The binder covered a patch of 8-oxo-dGTP diphosphatase from Bacteroidota where strands bearing aromatic and aliphatic side chains met glutamate-bearing loops and a short helix. Nothing was measured in the laboratory: all structures and effects on binding here were computed.

Target sequence: MKHYKVVAAVIEHEGAVLCTQKGEHNYPYLSYKYEFPGGKVEHGERDEDALIREIDEELALCIRVNRKIAVVNHQYPDFMITLTAFHCNSTSREVTLVEHLHAVWLPKEKLKTLAWAAADQPILQYL

Starting binder, a 64-residue minibinder: SEEVEEVREQLKAARQRRDETFNAYMEALDNTDDPEVLEEAYKQALASAKNVYRIMRELKALLA

Predicted complex (target, then binder):
């Protein structure tokens, strides 16, 4: 079974957290779900540098990575994922959507109202 | 091209509708516990998101 190891950014700006929505996915359980943005770590890349790169590539957003806040191991029907989440700050809420359908900034108390990808859901406990 | 510009306008309209239905769902969550109202608002928001995805794919294909 494939096992993906990814990093995710919980990006905060002036009390709101960035939530991004996936488009259609080959695995239906991921389609149109909300997630904390991120991706795979490359080429001996440090986790923090991978986040800065991924967020710039996906959203054209500049972030500062503060600290690790969660490690989630989740078994999906077709693969396993280890998701390492980091608290981050941005200097702006301006984003450019390259592949995500929607980006919305929500206060922490509203995060649980979104339909999160299953691996991302546990991260909400640490916010 | 005239075709590309027409799809760009469709995408703009679809994104406006997505924002409207998303905000309506958020507002419904604040104002009611009625599961039928909440389910309908959610379905509208999801349908709007799917429509944005479809149009984004159309535009990407035209620009390829």
């Amino acid at each position: 079974m494939k096992h993906y190891k990814v990093v995710a950014a919980v990006i905060e700006h002036e009390g709101a957290v960035l939530c991004t929505q996936k488009g259609e996915h080959n695995y239906p359980y991921l389609s149109y779900k909300y997630e904390f943005p991120g991706g795979k770590v490359e080429h001996g890349e440090r986790d923090e540098d991978a986040l800065i790169r991924e967020i710039d590539e996906e959203l054209a957003l500049c972030i500062r990575v503060n600290r690790k806040i969660a490690v989630v191991n989740h078994q999906y029907p077709d693969f396993m994922i280890t998701l390492t989440a980091f608290h981050c700050n941005s200097t702006s809420r301006e984003v450019t959507l390259v592949e995500h359908l929607h980006a919305v900034w929500l206060p922490k108390e509203k995060l649980k109202t979104l339909a999160w990808a299953a691996a991302d859901q546990p991260i909400l406990q640490y916010l | 091209s005239e075709e590309v510009e027409e799809v760009r306008e469709q995408l703009k309209a679809a994104r406006q509708r997505r924002d409207e239905t998303f905000n309506a769902y958020m507002e419904a969550l604040d104002n009611t516990d009625d599961p039928e109202v909440l389910e309908e608002a959610y379905k509208q928001a999801l349908a709007s998101a799917k429509n944005v995805y479809r149009i984004m794919r159309e535009l990407k294909a035209l620009l390829a």

Two binder helices lay against this surface. The first ran from target Leu101 and His102 toward Lys110 and Thr113, while the second reached target Tyr32, Glu24 and Glu99. Each variant was made by editing the current lead, meaning the best binder so far.

## Variant 1

Arg18→Thr/Leu46→Ile/Lys50→Phe/Tyr53→Ile changed both helices. Arg18 had hydrogen-bonded to the target's Leu101 backbone and touched His102. The other three had touched target Tyr32, with Tyr53 also reaching Gly23, Glu24 and Leu101. With these edits, predicted binding was comparable, and the lead stayed.

Thr18 lost the hydrogen bond and Ile46 lost contact, while Phe50 and Ile53 still met target Tyr32. New hydrogen bonds from binder Arg15 and Asp19 may have compensated.

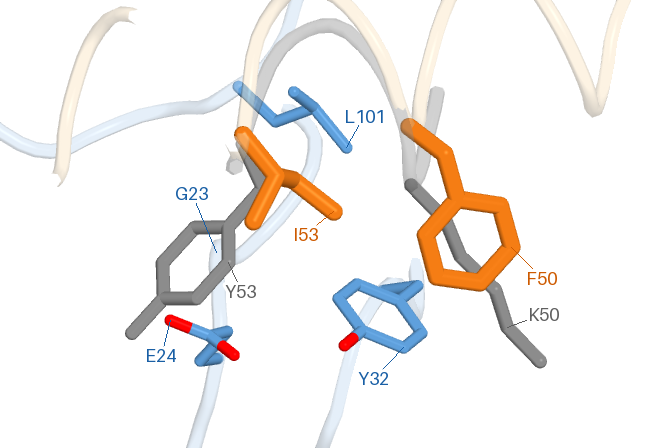
Tyr53→Ile/Lys50→Phe beside target Gly23, Glu24, Tyr32 and Leu101, with old side chains gray, new ones orange and target residues blue. In every panel, a dashed line is a polar contact in that particular model; the text goes by what most predictions agree on, which may be fewer bonds.

## Variant 2

Asp19→Met/Leu46→Val replaced an aspartate that grazed target His102 and a leucine resting on target Tyr32. In a word, the prediction was neutral, and neither edit was kept.

Met19 only brushed the target, and Val46 made no lasting contact. Binder Arg18 switched its hydrogen bond to target Gln21 as binder Arg15 took over the Leu101 backbone, perhaps balancing the losses.

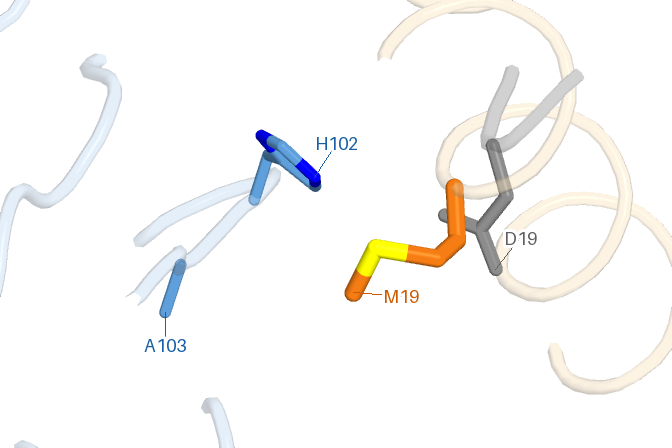
Asp19→Met beside target His102 and Ala103.

## Variant 3

Phe22→Tyr/Leu29→Val altered the first helix, where Phe22 had nestled against target His102, Val104 and Leu114, and Leu29 against Thr113. So edited, the binder was expected to bind less strongly, and it was set aside.

The binder shifted, with Tyr22 hydrogen-bonding to target Gln21 and Val29 meeting target Leu106 and Lys110. Binder Arg18 and Asp30 lost their polar links. The added hydroxyl may have suited the nonpolar patch poorly, though neither edit was tested alone.

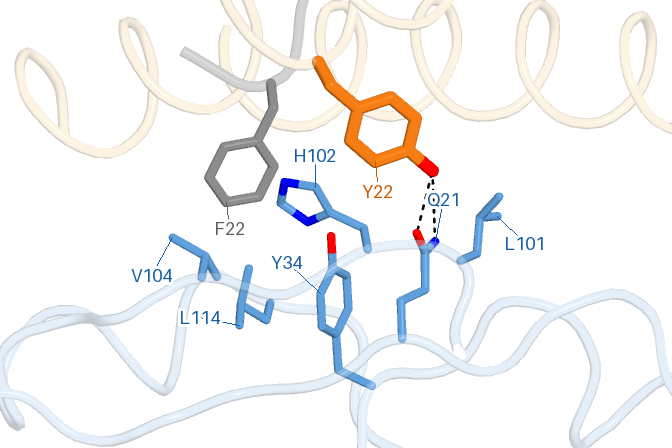
Phe22→Tyr among target Gln21, His102, Val104 and Leu114.

## Variant 4

Phe22→Met/Tyr53→Lys removed two rings, one from the patch around target Val104 and one from beside target Glu24, Tyr32 and Leu101. With this pair, modelled binding was far poorer, and the lead held.

The binder could not be placed reliably, so its new contacts were unknown. Flexible chains plausibly supplied less packing than the rings had.

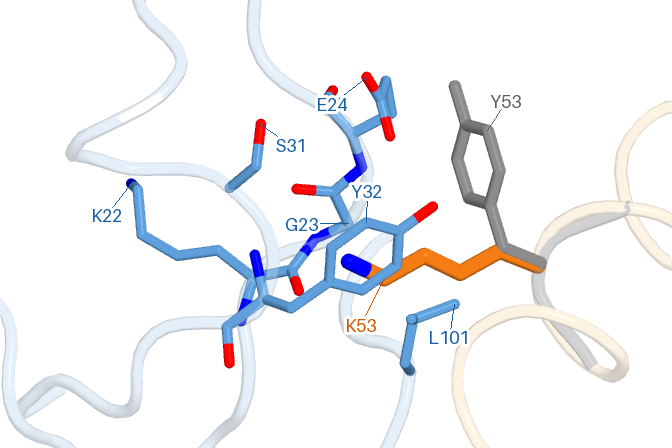
Tyr53→Lys, overlaid on the earlier pose, near target Glu24, Tyr32 and Leu101.

## Variant 5

Phe22→Leu changed only the ring lying against target His102, Val104 and Leu114. The one-word summary of the prediction was worse, so Phe22 stayed.

Leu22 merely skimmed the patch, and binder Arg18 lost its hydrogen bond. Since leucine is also hydrophobic, this isolated edit suggested that the site needed the size and flat face of phenylalanine.

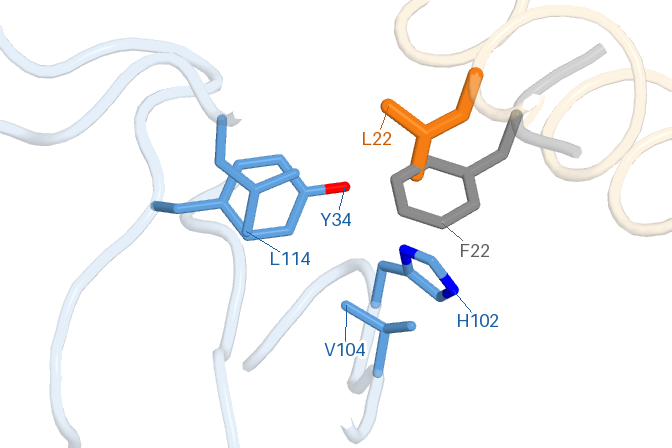
Phe22→Leu beside target Tyr34, His102, Val104 and Leu114.

## Variant 6

Ala49→Val enlarged a second-helix residue that had scarcely reached target Gln21, Tyr32 and Leu101. The edited binder was predicted to bind more strongly and became the current lead.

Val49 settled against target Gln21 and Leu101, although binder Tyr53 lost contact with Tyr32. The two extra methyl groups probably filled a gap between the proteins.

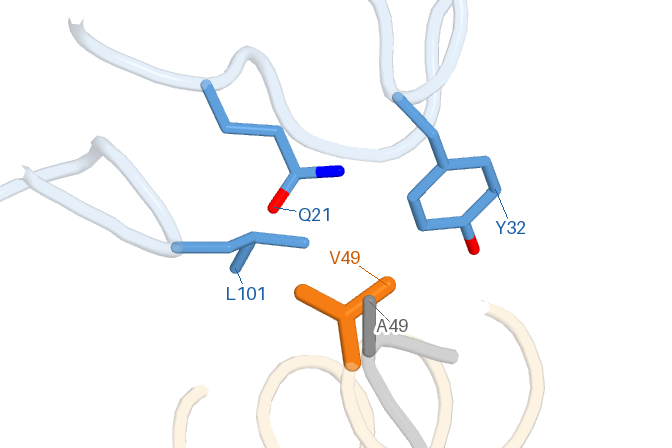
Ala49→Val beside target Gln21, Tyr32 and Leu101.

## Variant 7

Arg18→Tyr/Phe22→Val replaced the arginine bonded to the target's Leu101 backbone and the ring one turn along, both of which had touched target His102. With these changes, binding was expected to be far poorer, and they were dropped.

No dependable placement emerged. Valine was probably too short to replace the ring, and tyrosine may not have reproduced arginine's hydrogen bond.

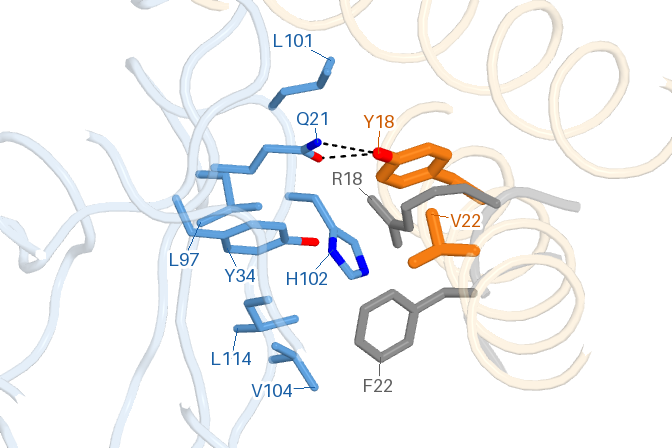
Arg18→Tyr/Phe22→Val near target Leu101, His102, Val104 and Leu114.

## Variant 8

Phe22→Gln/Asp30→Val removed the ring on target Val104 and Leu114, along with a salt bridge to target Lys110. Put briefly, the computed result was far worse, leaving the lead unchanged.

In a shifted pose, Gln22 hydrogen-bonded to the target's Leu101 backbone, binder Arg18 lost its hold there, and Val30 only grazed the target. The new bond apparently could not repay the lost packing and charge pairing.

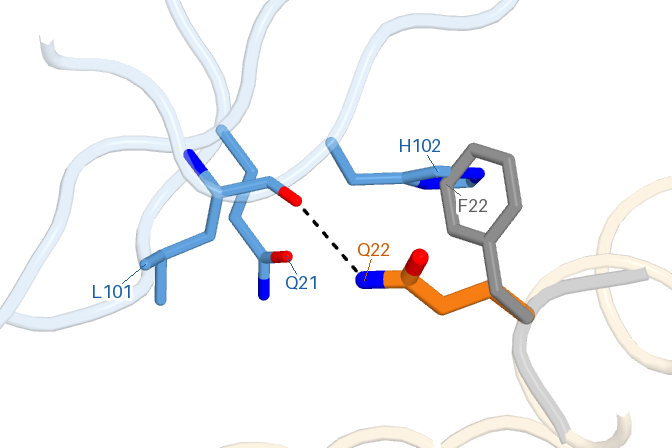
Phe22→Gln near target Gln21, Leu101 and His102, with the old binder overlaid on the new pose.

## Variant 9

Glu9→Arg/Ala45→Asn changed one residue in each helix, neither in steady contact with the target. Carrying both edits, the binder was predicted to bind more strongly and became the current lead.

Neither new side chain made steady contact either, so the contacts did not explain the gain.

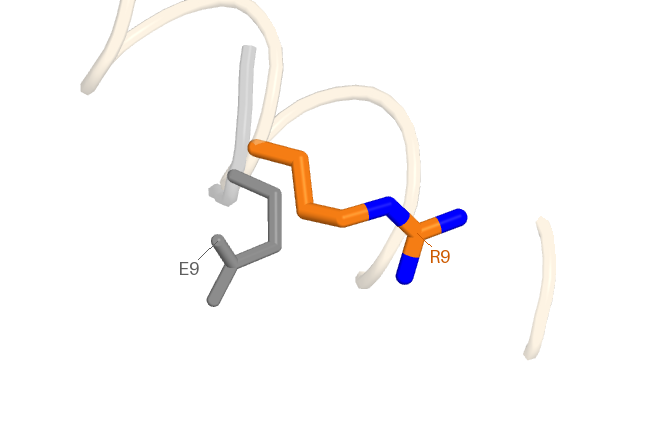
Glu9→Arg, with no target residue near enough to draw.

## Variant 10

In Leu29→Val/Leu46→Met/Tyr53→Asn/Glu58→Lys, Leu29 had brushed target Thr113, Leu46 had rested on target Tyr32, and Tyr53 had covered target Gly23, Glu24 and Leu101. Glu58 had no steady partner. In a word, the prediction was better, and all four edits entered the current lead.

Asn53 hydrogen-bonded to both the backbone and side chain of target Glu24 while touching Tyr32 and Leu101. Val29 sat against target Thr113, and Met46 retained Tyr32. Binder Arg57 also gained a salt bridge to Glu24, and binder Met26 reached target Lys110. The polar network around Glu24 was a plausible cause, but no single edit could be credited.

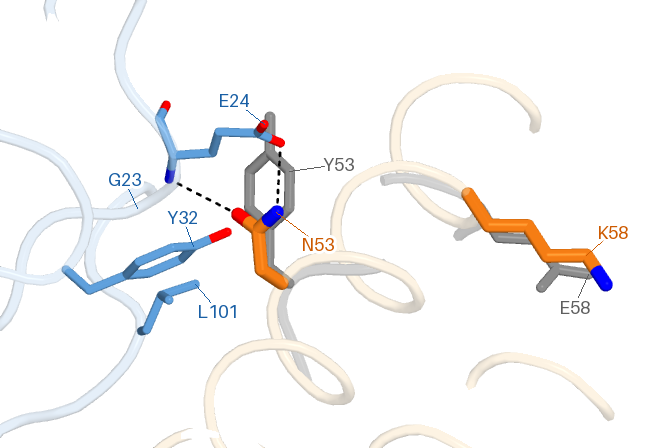
Tyr53→Asn/Glu58→Lys with target Gly23, Glu24, Tyr32 and Leu101.

## Variant 11

Arg15→Met/Val29→Leu replaced an arginine that grazed target Leu97 and reversed the recent edit against target Thr113. With both made, predicted binding was poorer, and the lead stood.

Both new side chains made only glancing contact, and binder Met26 lost target Leu106, Lys110 and Thr113. The smaller valine may have let this stretch of helix sit closer, although the loss of Arg15 could also have mattered.

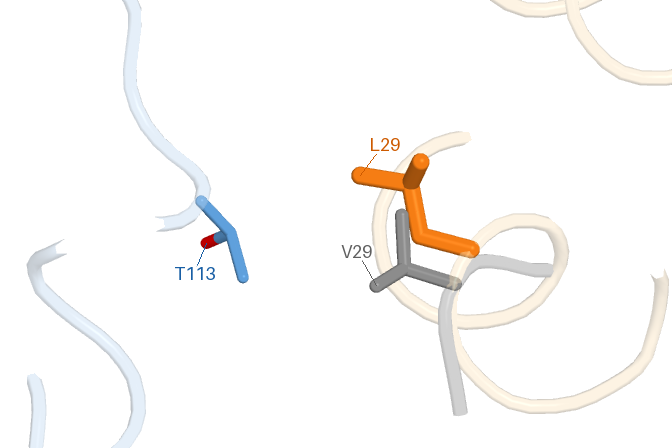
Val29→Leu beside target Thr113.

## Variant 12

Arg18→Lys/Asp19→Ser changed the hydrogen-bond donor to the target's Leu101 backbone and its neighbour, which had lightly touched target His102. This binder was expected to bind far less strongly and was discarded.

Its position on the target was uncertain. Lysine kept the positive charge, so arginine's longer reach and flat guanidinium group may have mattered, though the effect of Ser19 could not be separated.

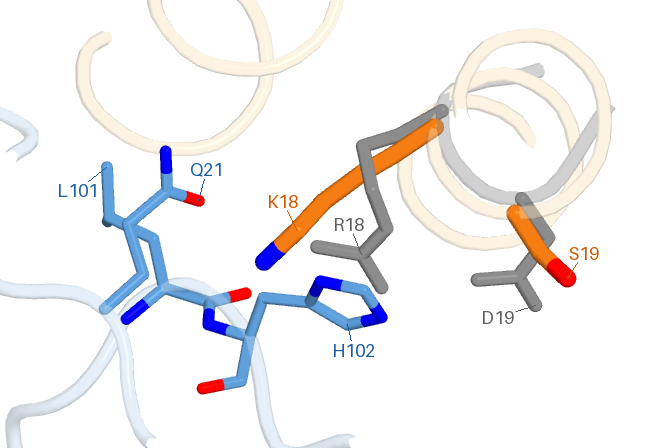
Arg18→Lys/Asp19→Ser, overlaid on the earlier pose, near target Gln21, Leu101 and His102.

## Variant 13

Met56→Arg put a charge where methionine had leaned on target Leu101. With this edit, computed binding was far poorer, so Met56 stayed.

No trustworthy bound arrangement was found. A likely reason was the cost of pressing a larger, charged group against a nonpolar leucine.

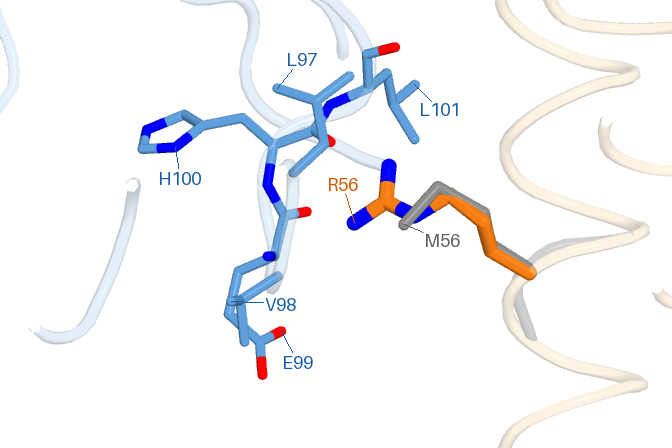
Met56→Arg, overlaid on the earlier pose, beside target Leu97 through Leu101.

## Variant 14

Val29→Glu/Met56→Tyr replaced nonpolar contacts with target Thr113 and Leu101, respectively. Summed up, the prediction was far worse, and neither edit was carried forward.

Glu29 still touched Thr113, while Tyr56 traded the Leu101 contact for a hydrogen bond to the target's Val98 backbone. This again suggested that position 56 needed nonpolar packing, although the charge at 29 may have contributed.

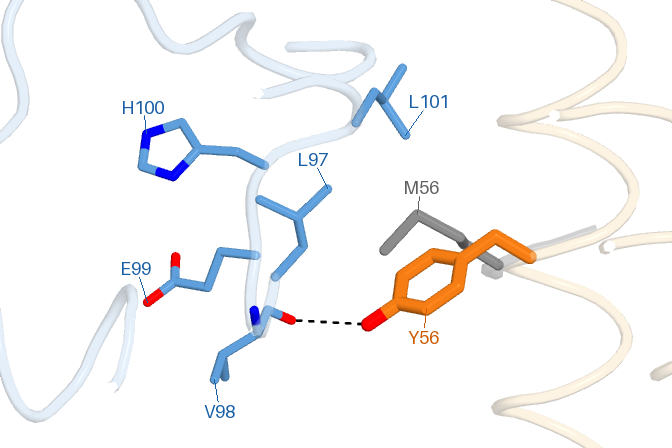
Met56→Tyr beside target Leu97 through Leu101.

## Variant 15

Arg15→Tyr/Phe22→Leu/Tyr25→Phe/Val52→Ala spanned both helices. Arg15 and Val52 had skimmed target Leu97 and Leu101, respectively, Phe22 had occupied the target's Val104 patch, and Tyr25 had rested on target Thr113. The resulting binder was predicted to bind far less strongly and was not kept.

It could not be positioned with confidence. Phe22→Leu had been unfavorable alone and probably contributed, while the roles of the other edits remained unresolved.

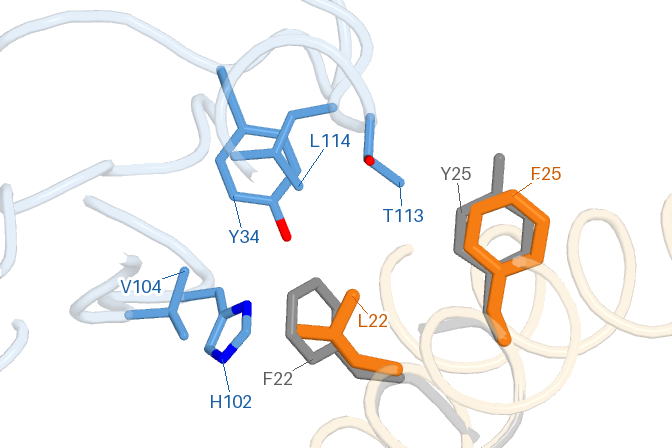
Phe22→Leu/Tyr25→Phe, overlaid on the earlier pose, near target His102, Val104, Thr113 and Leu114.

## Variant 16

Lys60→Met substituted an uncharged chain for the lysine paired with target Glu99. With that change, binding was expected to be far poorer, and the lysine stayed.

Met60 found no steady partner, and the binder adopted a different pose. The salt bridge had probably helped hold the second helix in register.

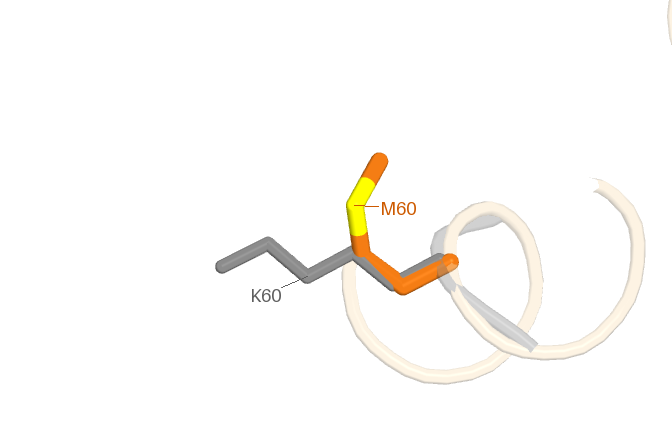
Lys60→Met, with the old binder overlaid on the new pose and no target residue near enough to draw.

## Variant 17

Tyr25→Leu removed a ring lying against target Thr113. In short, the modelled outcome was far worse, and the lead was retained.

Leu25 made no lasting contact. Binder Met26 lost target Leu106 and Lys110, and binder Asn53 lost a hydrogen bond to target Glu24, although Val49 regained target Leu101. Changes on both helices suggested that the tyrosine had helped seat the whole binder.

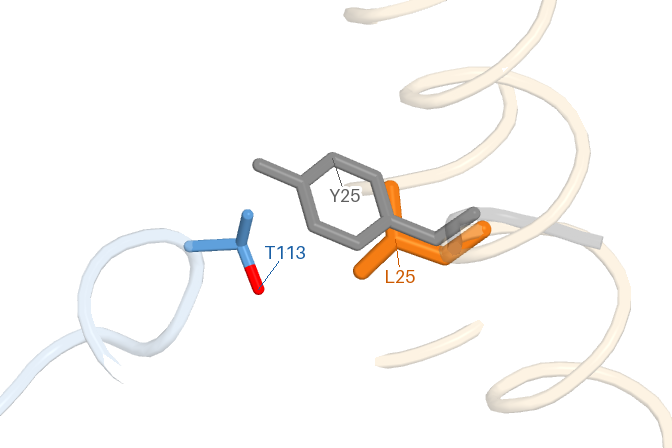
Tyr25→Leu beside target Thr113.

## Variant 18

Phe22→Tyr/Arg57→Ser added a hydroxyl to the ring on target His102, Val104 and Leu114, and replaced the arginine paired with target Glu24. So edited, the binder was predicted to bind far less strongly and was set aside.

The pose shifted. Tyr22 kept only His102, Ser57 made no steady contact, and binder Arg18 lost its grip. Both variants with Tyr22 had moved the binder, pointing to the hydroxyl, though the missing salt bridge may have added to the cost.

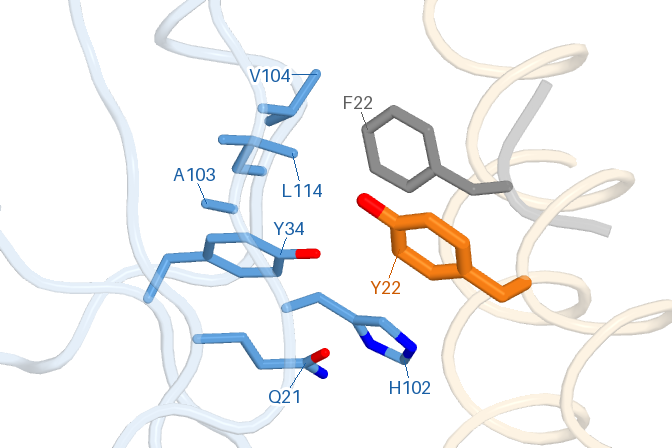
Phe22→Tyr among target Gln21, Tyr34, His102, Val104 and Leu114.

## What the predictions favored

The best design overall was variant 10, which carried Glu9→Arg/Leu29→Val/Ala45→Asn/Leu46→Met/Ala49→Val/Tyr53→Asn/Glu58→Lys. It was predicted to bind far better than the start, with a confidently modelled interface.

Final sequence: SEEVEEVRRQLKAARQRRDETFNAYMEAVDNTDDPEVLEEAYKQNMASVKNVNRIMRKLKALLA

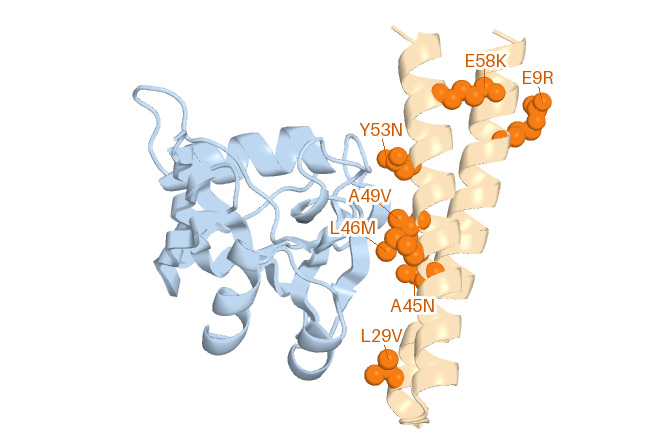
The final complex, with the target pale blue, the binder pale orange and side chains that differ from the start as orange spheres.

On the binder's first helix, the predictions favored phenylalanine at 22 against target His102, Val104 and Leu114; every variant that replaced it fared worse. They also favored arginine at 18 for the target's Leu101 backbone, although threonine was tolerated in one combination where other hydrogen bonds appeared. Tyrosine at 25, methionine at 26 and a compact valine at 29 covered the area around target Thr113, while aspartate at 30 paired with target Lys110.

On the second helix, they favored valine at 49 beside target Gln21 and nonpolar methionine at 56 on target Leu101. The acidic loops were best matched by asparagine at 53 and arginine at 57 for target Glu24, and lysine at 60 for target Glu99. Positions 46 and 50, over target Tyr32, appeared more forgiving.

The predictions argued against shrinking the rings at 22 and 25, adding polarity at 22 or 56, and removing the charge at 60. Variants that gained a hydrogen bond at 22 or 56 while giving up the nonpolar packing there consistently had poorer predicted binding.